# Minibinder variants against a gammaproteobacterial thioesterase

The target was a thioesterase from Gammaproteobacteria.

Target sequence: MSRQHLRFPHEKRVHRHQLKVRISDLNYGQHLGHDALVSLLHQARVSWWAAHGLAEWDIGGVGTVIADLAVEYRAEAFWDDCLTIELAVGEVGRKGAEIWHRIVKSHPEGEQEIAIARIGMVFFDFQARQAVAVPDVFHQVIKAPLRLSTEGLSSSESVASAENRLSSQGDVDVT

Starting binder sequence: SNYYAFYYRREGNDVYLYAERGDDVSFFKFNLKDLDSALKKLREWLEKQGASSLFDFLLKLIR

A model of the two together, with the target as the first chain:
Amino acid sequence: MSRQHLRFPHEKRVHRHQLKVRISDLNYGQHLGHDALVSLLHQARVSWWAAHGLAEWDIGGVGTVIADLAVEYRAEAFWDDCLTIELAVGEVGRKGAEIWHRIVKSHPEGEQEIAIARIGMVFFDFQARQAVAVPDVFHQVIKAPLRLSTEGLSSSESVASAENRLSSQGDVDVT
Amino acid sequence: SNYYAFYYRREGNDVYLYAERGDDVSFFKFNLKDLDSALKKLREWLEKQGASSLFDFLLKLIR
């Protein structure tokens, strides 16, 4: 029997992706579907590449494929929840790397873990149909400063908008 | 804790799937050379795990 306990490597974070759960992401039980969640993980990785001017089909001239996937679903997410997907790079091998995902529900008083996931990503030459060595650009990307991408959020729904309320210039109604 | 875990691994043409729900673990294995004949059983297995929505995602991974 195999029992998986996925532990996100917080010290190896490379990217954050923020989004708001859409009505089309829900299942019939009115919560984020398991397939929709996996799609959001994929979007977070695409956004990570895009932040570096890259695409999953062209990272240093080669593409990527998923060799394995493990997901632990820890809590439900609902329409209009604000989620942060943290990405981290685990083990880096000769032809691939572990990409870790941590989905949290973001709110002012703390975080609730929605899911933890790990994929084995392999760099792949689709024309030759074979795995290839990790490109040098990938090593540069994982050393870069942490970046944030957003999808479907207004600036007022991000963490930064809470700090803007301290300007207190909404006191027009002091009469 | 009452959570659900799902695991996919491909080793050459062999595809390994595992699902965990509480203390229950289930697995499903097939070879890509037998994919067409395995599709019905794969869909049925996913339904038993409450993971039927992952069927199309898995097909994209293995094709």

All structures and outcomes described here were computed from predictions of the binding interface, and none was measured.

## The first strand and second helix

Trial 1 made Y8G in the binder's first strand, and the mutation was computed to be unfavorable. Tyr8 had rested against target Asp68 and Leu69, with a backbone hydrogen bond to Leu69. With glycine there, the binder could not be placed reliably on the target. Glycine removes the ring and makes a strand more flexible, either of which may have mattered. The starting design remained the running best.

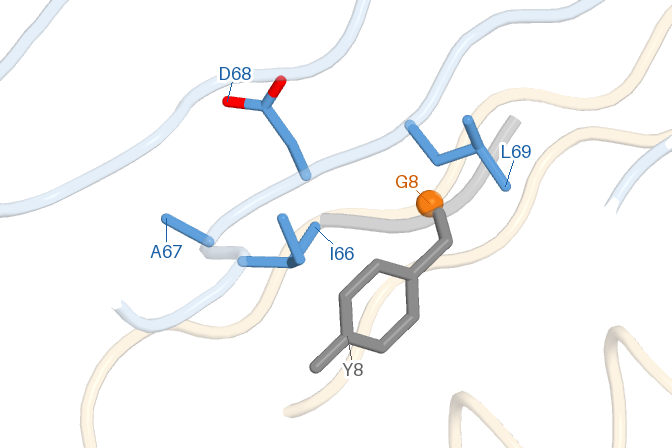
Y8G is shown with the old residue in gray, the new one in orange, and target Ile66, Ala67, Asp68 and Leu69 in blue. Throughout, dashed lines are the polar contacts of just the one model drawn; the description keeps to bonds found in a majority of the models.

Trial 2, A51F in the binder's second helix, was computed to be strongly favorable. Ala51 had made no lasting contact, whereas Phe51 lay against target His34 and Tyr73. Hydrogen bonds also appeared from the backbone of binder Gly50 to target His34, and from binder Ser53 to the backbone of target Asp35. The phenyl ring probably bridged a gap that a methyl group could not, settling the helix against the target. A51F was carried forward.

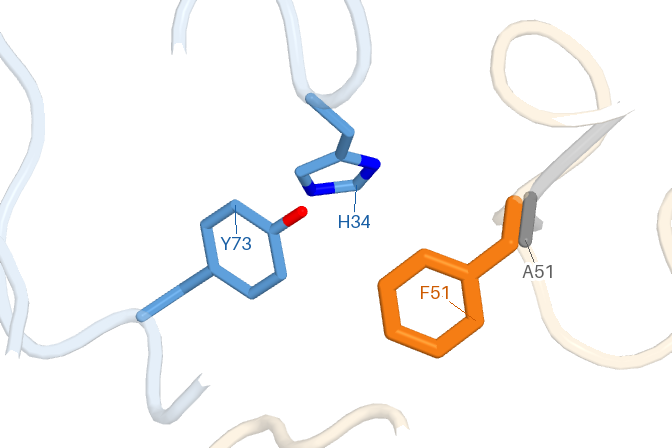
A51F is shown beside target His34 and Tyr73.

In trial 3, F57V, farther along the same helix, was computed to be favorable. Phe57 had touched target Val38 and Leu69, while Val57 met target Asp35 instead. Giving up hydrophobic partners does not by itself explain a gain, though the smaller side chain may have let the helix sit more comfortably. Val57 joined Phe51 in the running best.

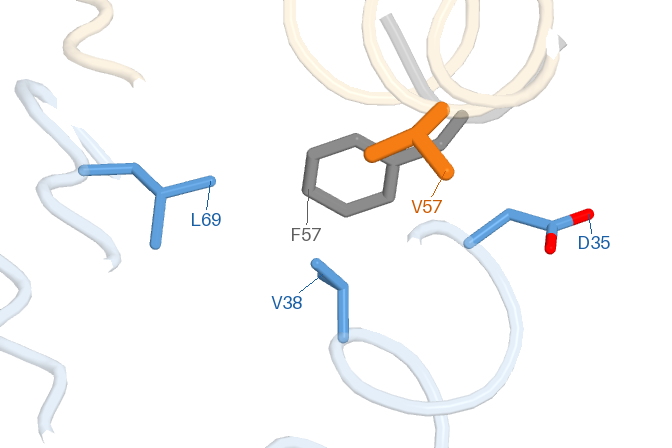
F57V appears with target Asp35, Val38 and Leu69.

## The amino-terminal segment and the helix face

Trial 4 tested Y3W in the loop before the binder's first strand, and the computed effect was neutral. Tyr3 had leaned on target Glu72 and hydrogen-bonded to it. Trp3 lost that bond but spread across target Gln4, His5, Glu72 and Arg74. The broader contact may have offset the missing bond, and Tyr3 was retained.

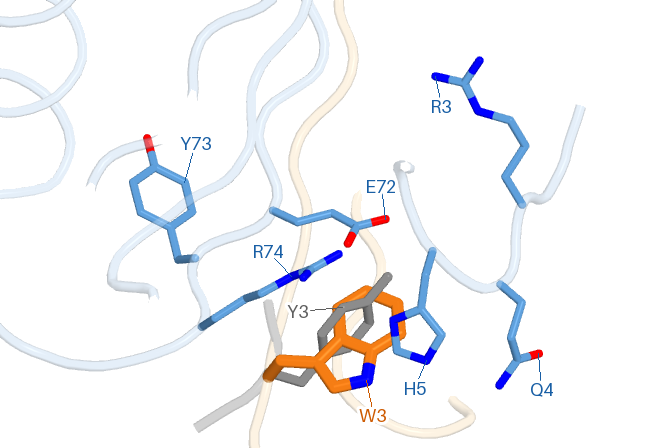
Y3W is drawn among target Arg3, Gln4, His5, Glu72, Tyr73 and Arg74.

Trial 5 combined Y8Q with S53N, a pair computed to be strongly unfavorable. Binder Tyr8 had covered target Asp68 and Leu69, and binder Ser53 had hydrogen-bonded to the backbone of target Asp35. The variant gave no dependable arrangement of the complex, so its contacts could not be read. Loss of the ring, a poorer fit of the longer asparagine, or both could have been responsible. Neither mutation was kept.

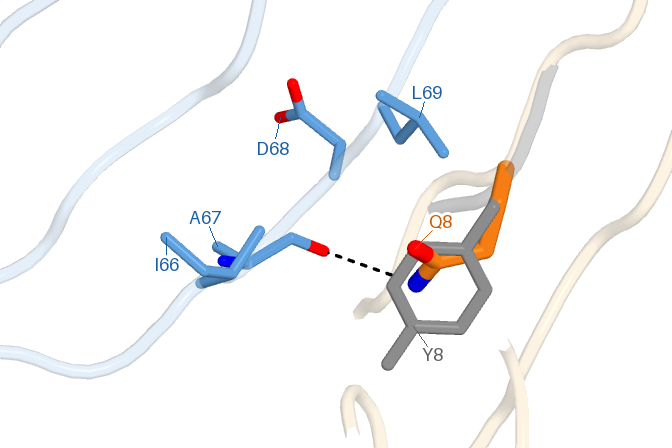
Y8Q is shown along target Ile66, Ala67, Asp68 and Leu69.

For trial 6, Y7L and S53R were made together, with a computed effect that was highly unfavorable. Binder Tyr7 had contacted target Ala70 and hydrogen-bonded to the backbone of target Gln4. Leucine touched both but had no hydroxyl for the bond. Binder Arg53 reached target Asn27 and Asp35 without serine's hydrogen bond, and the bond from binder Gly50 to target His34 also disappeared. The lost polar contacts plausibly contributed, but the cost could not be divided between the mutations, and both were dropped.

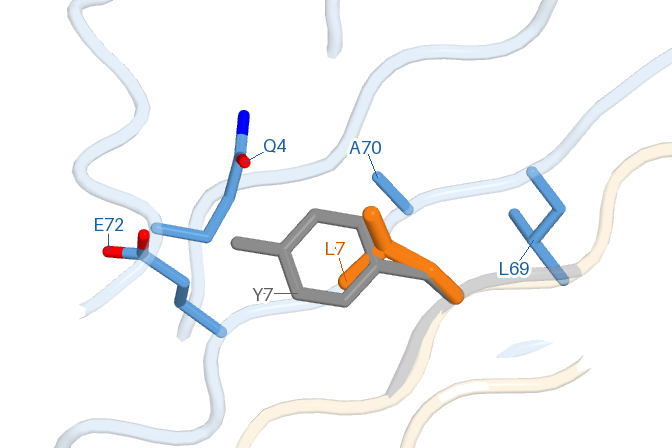
Y7L appears near target Gln4, Leu69, Ala70 and Glu72.

Trial 7 paired N2L with F6V and was computed to be strongly unfavorable. Binder residue 2 only grazed target Tyr73 and Arg74 in either form, and Val6 preserved the backbone hydrogen bond of Phe6 with target Val71. Elsewhere, binder Ser53 lost its bond to target Asp35. Contacts at the mutated sites did not explain the result. Phe6 may have supported the binder's own fold, but it was not tested alone. The running best stood.

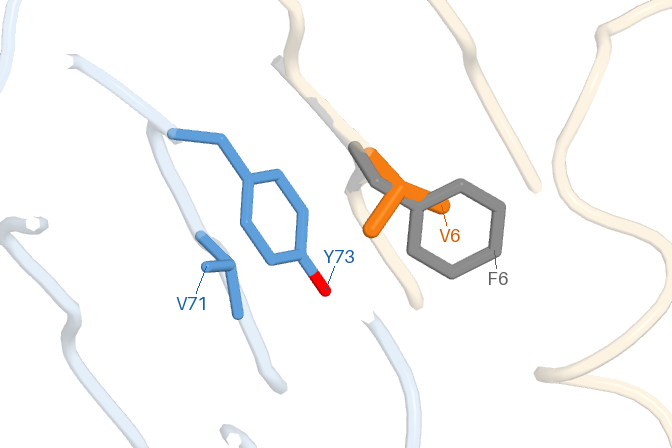
F6V is shown with target Val71 and Tyr73.

Trial 8 made N2S alone, and the computed outcome was essentially unchanged. Like asparagine, serine only brushed target Tyr73 and Arg74. This suggested that the binder's loop accepted either small polar side chain, although it did not establish that leucine had been harmless. Asn2 stayed.

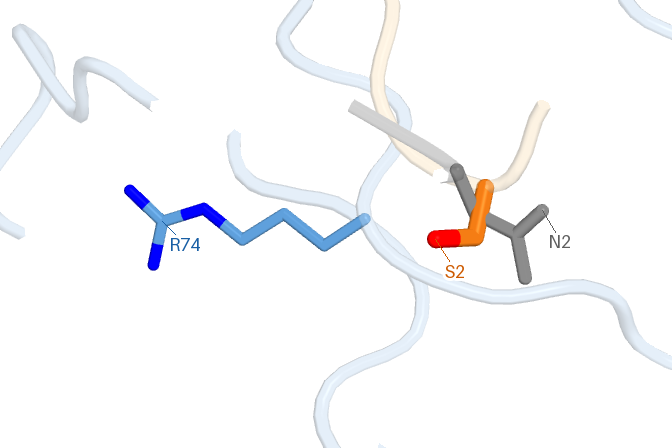
N2S is drawn next to target Arg74.

Trial 9 introduced Y4R in the binder's first strand and Y18K in its second, and together they were computed to be favorable. Tyr4 had contacted target His34 and Tyr73. Arg4 gave up His34 but kept both the packing and the backbone hydrogen bond with Tyr73, consistent with arginine's ability to lie along an aromatic ring. Binder Tyr18 had touched target Met1, whereas Lys18 had no persistent partner. These contacts did not account for the gain, and neither mutation could be credited separately. Both entered the running best.

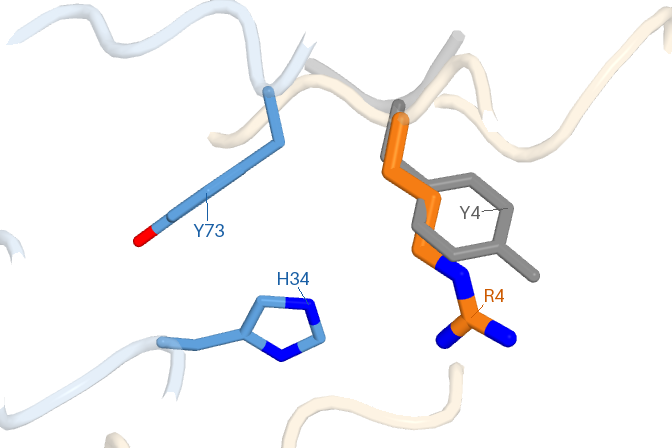
Y4R appears alongside target His34 and Tyr73.

In trial 10, L54Q in the binder's second helix was computed to be very unfavorable. Leu54 had nestled against target His34 and Asp35. Gln54 instead formed a hydrogen bond to target Tyr73, while neighboring binder Ser53 lost its bond to the Asp35 backbone. The new polar contact apparently could not replace a nonpolar side chain that helped seat the helix. Leu54 was retained.

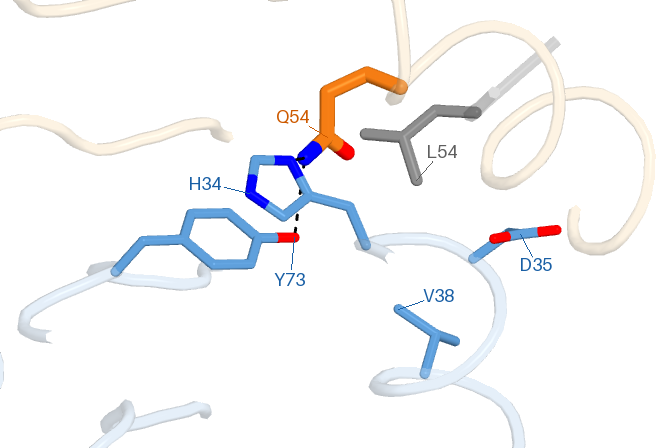
L54Q is shown among target His34, Asp35, Val38 and Tyr73.

## The first helix and the amino-terminal segment

Trial 11, R43K in the binder's first helix, was computed to be neutral. Neither side chain engaged the target consistently. The exchange preserved a long, positively charged residue away from the interface, which probably explained the lack of effect. The running best kept Arg43.

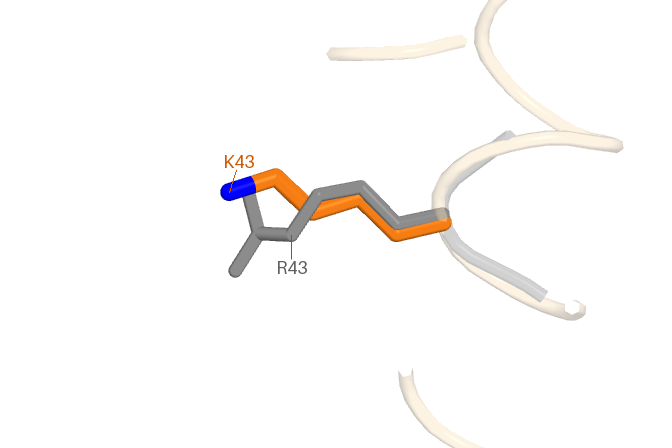
R43K is shown with no target residue near enough to draw.

Trial 12 placed S1D at the binder's amino terminus and made no appreciable computed difference. Ser1 had no stable contact with the target, and Asp1 gained none. The added negative charge seemed to find no lasting partner, and the mutation was not carried forward.

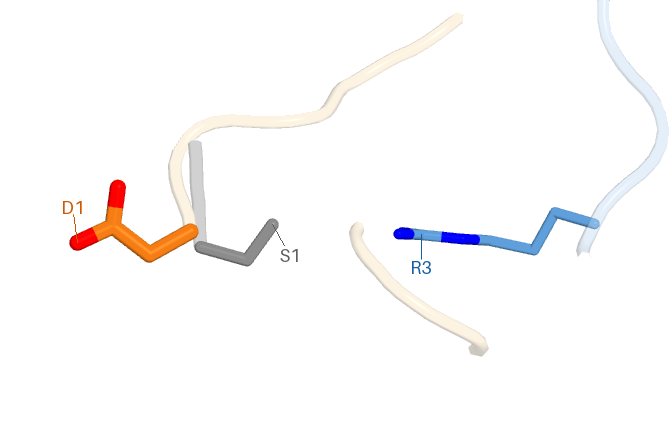
S1D is drawn with target Arg3.

In trial 13, the first-strand mutations R4P and Y8F were computed to be strongly unfavorable as a pair. Binder Arg4 and Tyr8 had made backbone hydrogen bonds with target Tyr73 and Leu69, respectively. After the change, the binder's position on the target was too uncertain to interpret. Proline lacks an amide hydrogen and often disrupts strand pairing, which made it a likely cause, but a role for the missing Tyr8 hydroxyl could not be excluded. Both mutations were set aside.

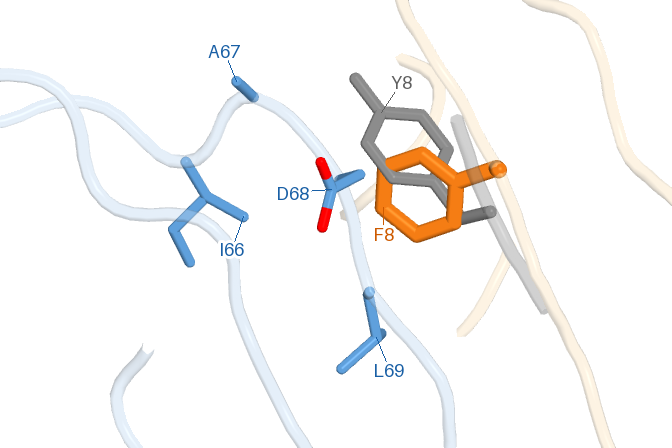
Y8F appears beside target Ile66, Ala67, Asp68 and Leu69.

Trial 14 repeated Y3W, now in a binder carrying Arg4 and Lys18, and it was again computed to be neutral. Here Tyr3 had contacted target Arg3 and Glu72 and hydrogen-bonded to the Arg3 backbone. Trp3 kept both neighbors and added target His5, but the hydrogen bond was lost, as was the packing of binder Arg4 against target Tyr73. Gains and losses appeared to cancel, and Tyr3 remained.

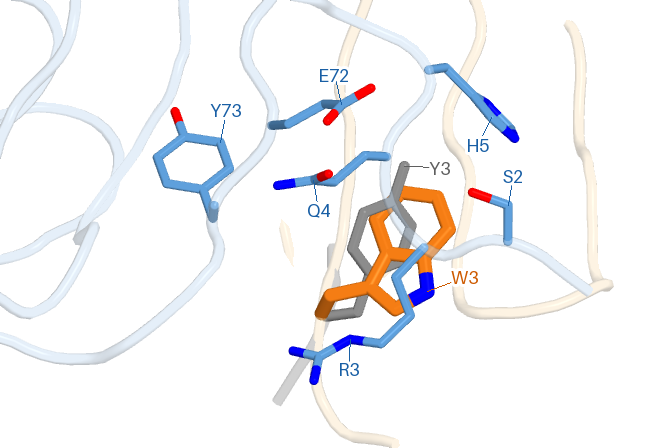
Y3W is shown among target Ser2, Arg3, Gln4, His5, Glu72 and Tyr73.

The computed effect of D36E in trial 15 was negligible. This position in the binder's first helix had no regular target partner as either aspartate or glutamate. Lengthening the acid by a methylene group presumably left the interface undisturbed, and the running best did not change.

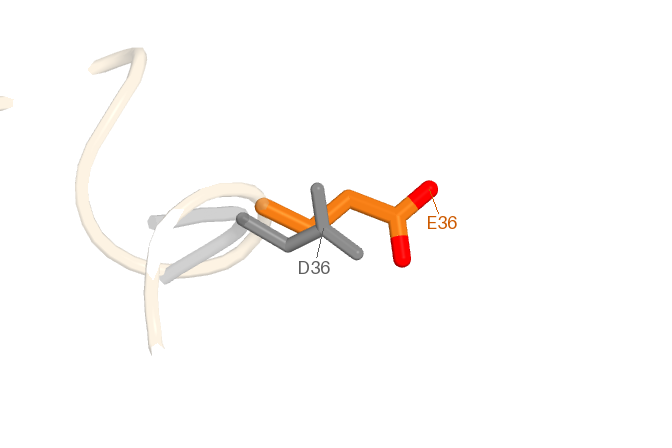
D36E appears without target residues, since none lies close enough.

## The two ends of the binder

Trial 16 made Y3F, which was computed to be neither favorable nor unfavorable. Without a hydroxyl, binder Phe3 lacked the hydrogen bond to the backbone of target Arg3, but its ring still lay against target Arg3 and Glu72 and also met Gln4. Together with the tryptophan trials, this suggested that the bond was dispensable when an aromatic ring made other contacts nearby. Tyr3 was kept.

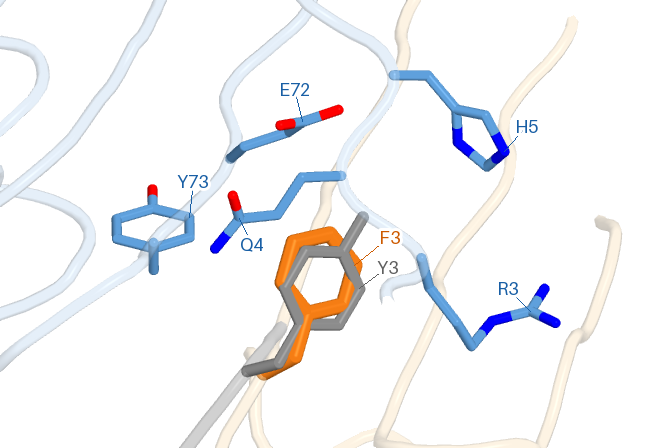
Y3F is drawn with target Arg3, Gln4, His5, Glu72 and Tyr73.

Trial 17, L61V near the end of the binder's second helix, was computed to be unfavorable. Both leucine and valine touched target Ile66, so no change of partner explained the result. The shorter valine may have fitted less snugly, or its branching near the backbone may have suited this stretch of helix less well. Leu61 stayed in place.

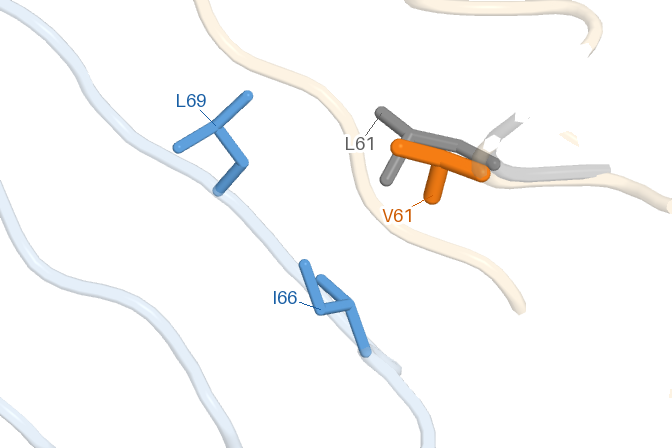
L61V is shown near target Ile66 and Leu69.

## The interface as a whole

The best design overall was the one from trial 9, carrying Y4R, Y18K, A51F and F57V. It was computed to be far more favorable than the start, and its interface was predicted with confidence.

Final binder sequence: SNYRAFYYRREGNDVYLKAERGDDVSFFKFNLKDLDSALKKLREWLEKQGFSSLFDVLLKLIR

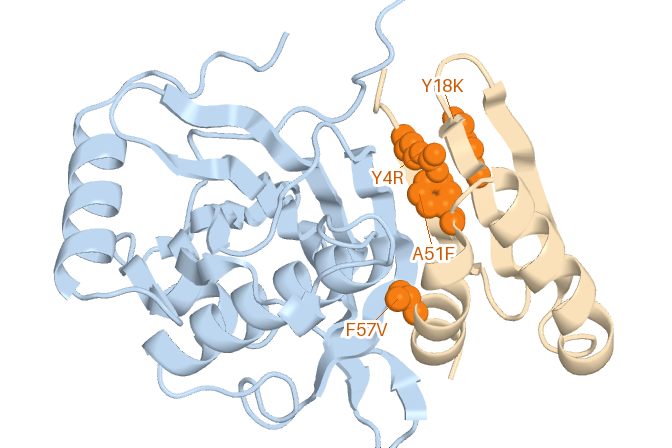
The final complex is shown with the target in pale blue, the binder in pale orange, and side chains that differ from the start as orange spheres.

The predictions favored a binder strand paired with the target's strand, with backbone hydrogen bonds from binder Arg4, Phe6, Tyr8 and Arg10 to target Tyr73, Val71, Leu69 and Ala67, respectively. Aromatic residues at binder positions 6 to 8 appeared worth preserving, although only Tyr8 was changed in isolation. Binder position 3 accepted tyrosine, phenylalanine or tryptophan, and binder Asp23 formed a salt bridge with target Arg3 in the final model.

On the binder's second helix, the predictions favored an aromatic ring at 51 against target His34 and Tyr73, and leucine at 54 against target His34 and Asp35. Serine at 53 supplied a hydrogen bond to the Asp35 backbone that was missing in several strongly unfavorable variants. Size preferences were local: valine was preferred to phenylalanine at 57, but leucine to valine at 61, opposite target Ile66.

The predictions argued against glycine at binder position 8 and polar glutamine at 54. Less directly, because they were tried only alongside other mutations, proline in the pairing strand and larger side chains at 53 also emerged as choices to avoid.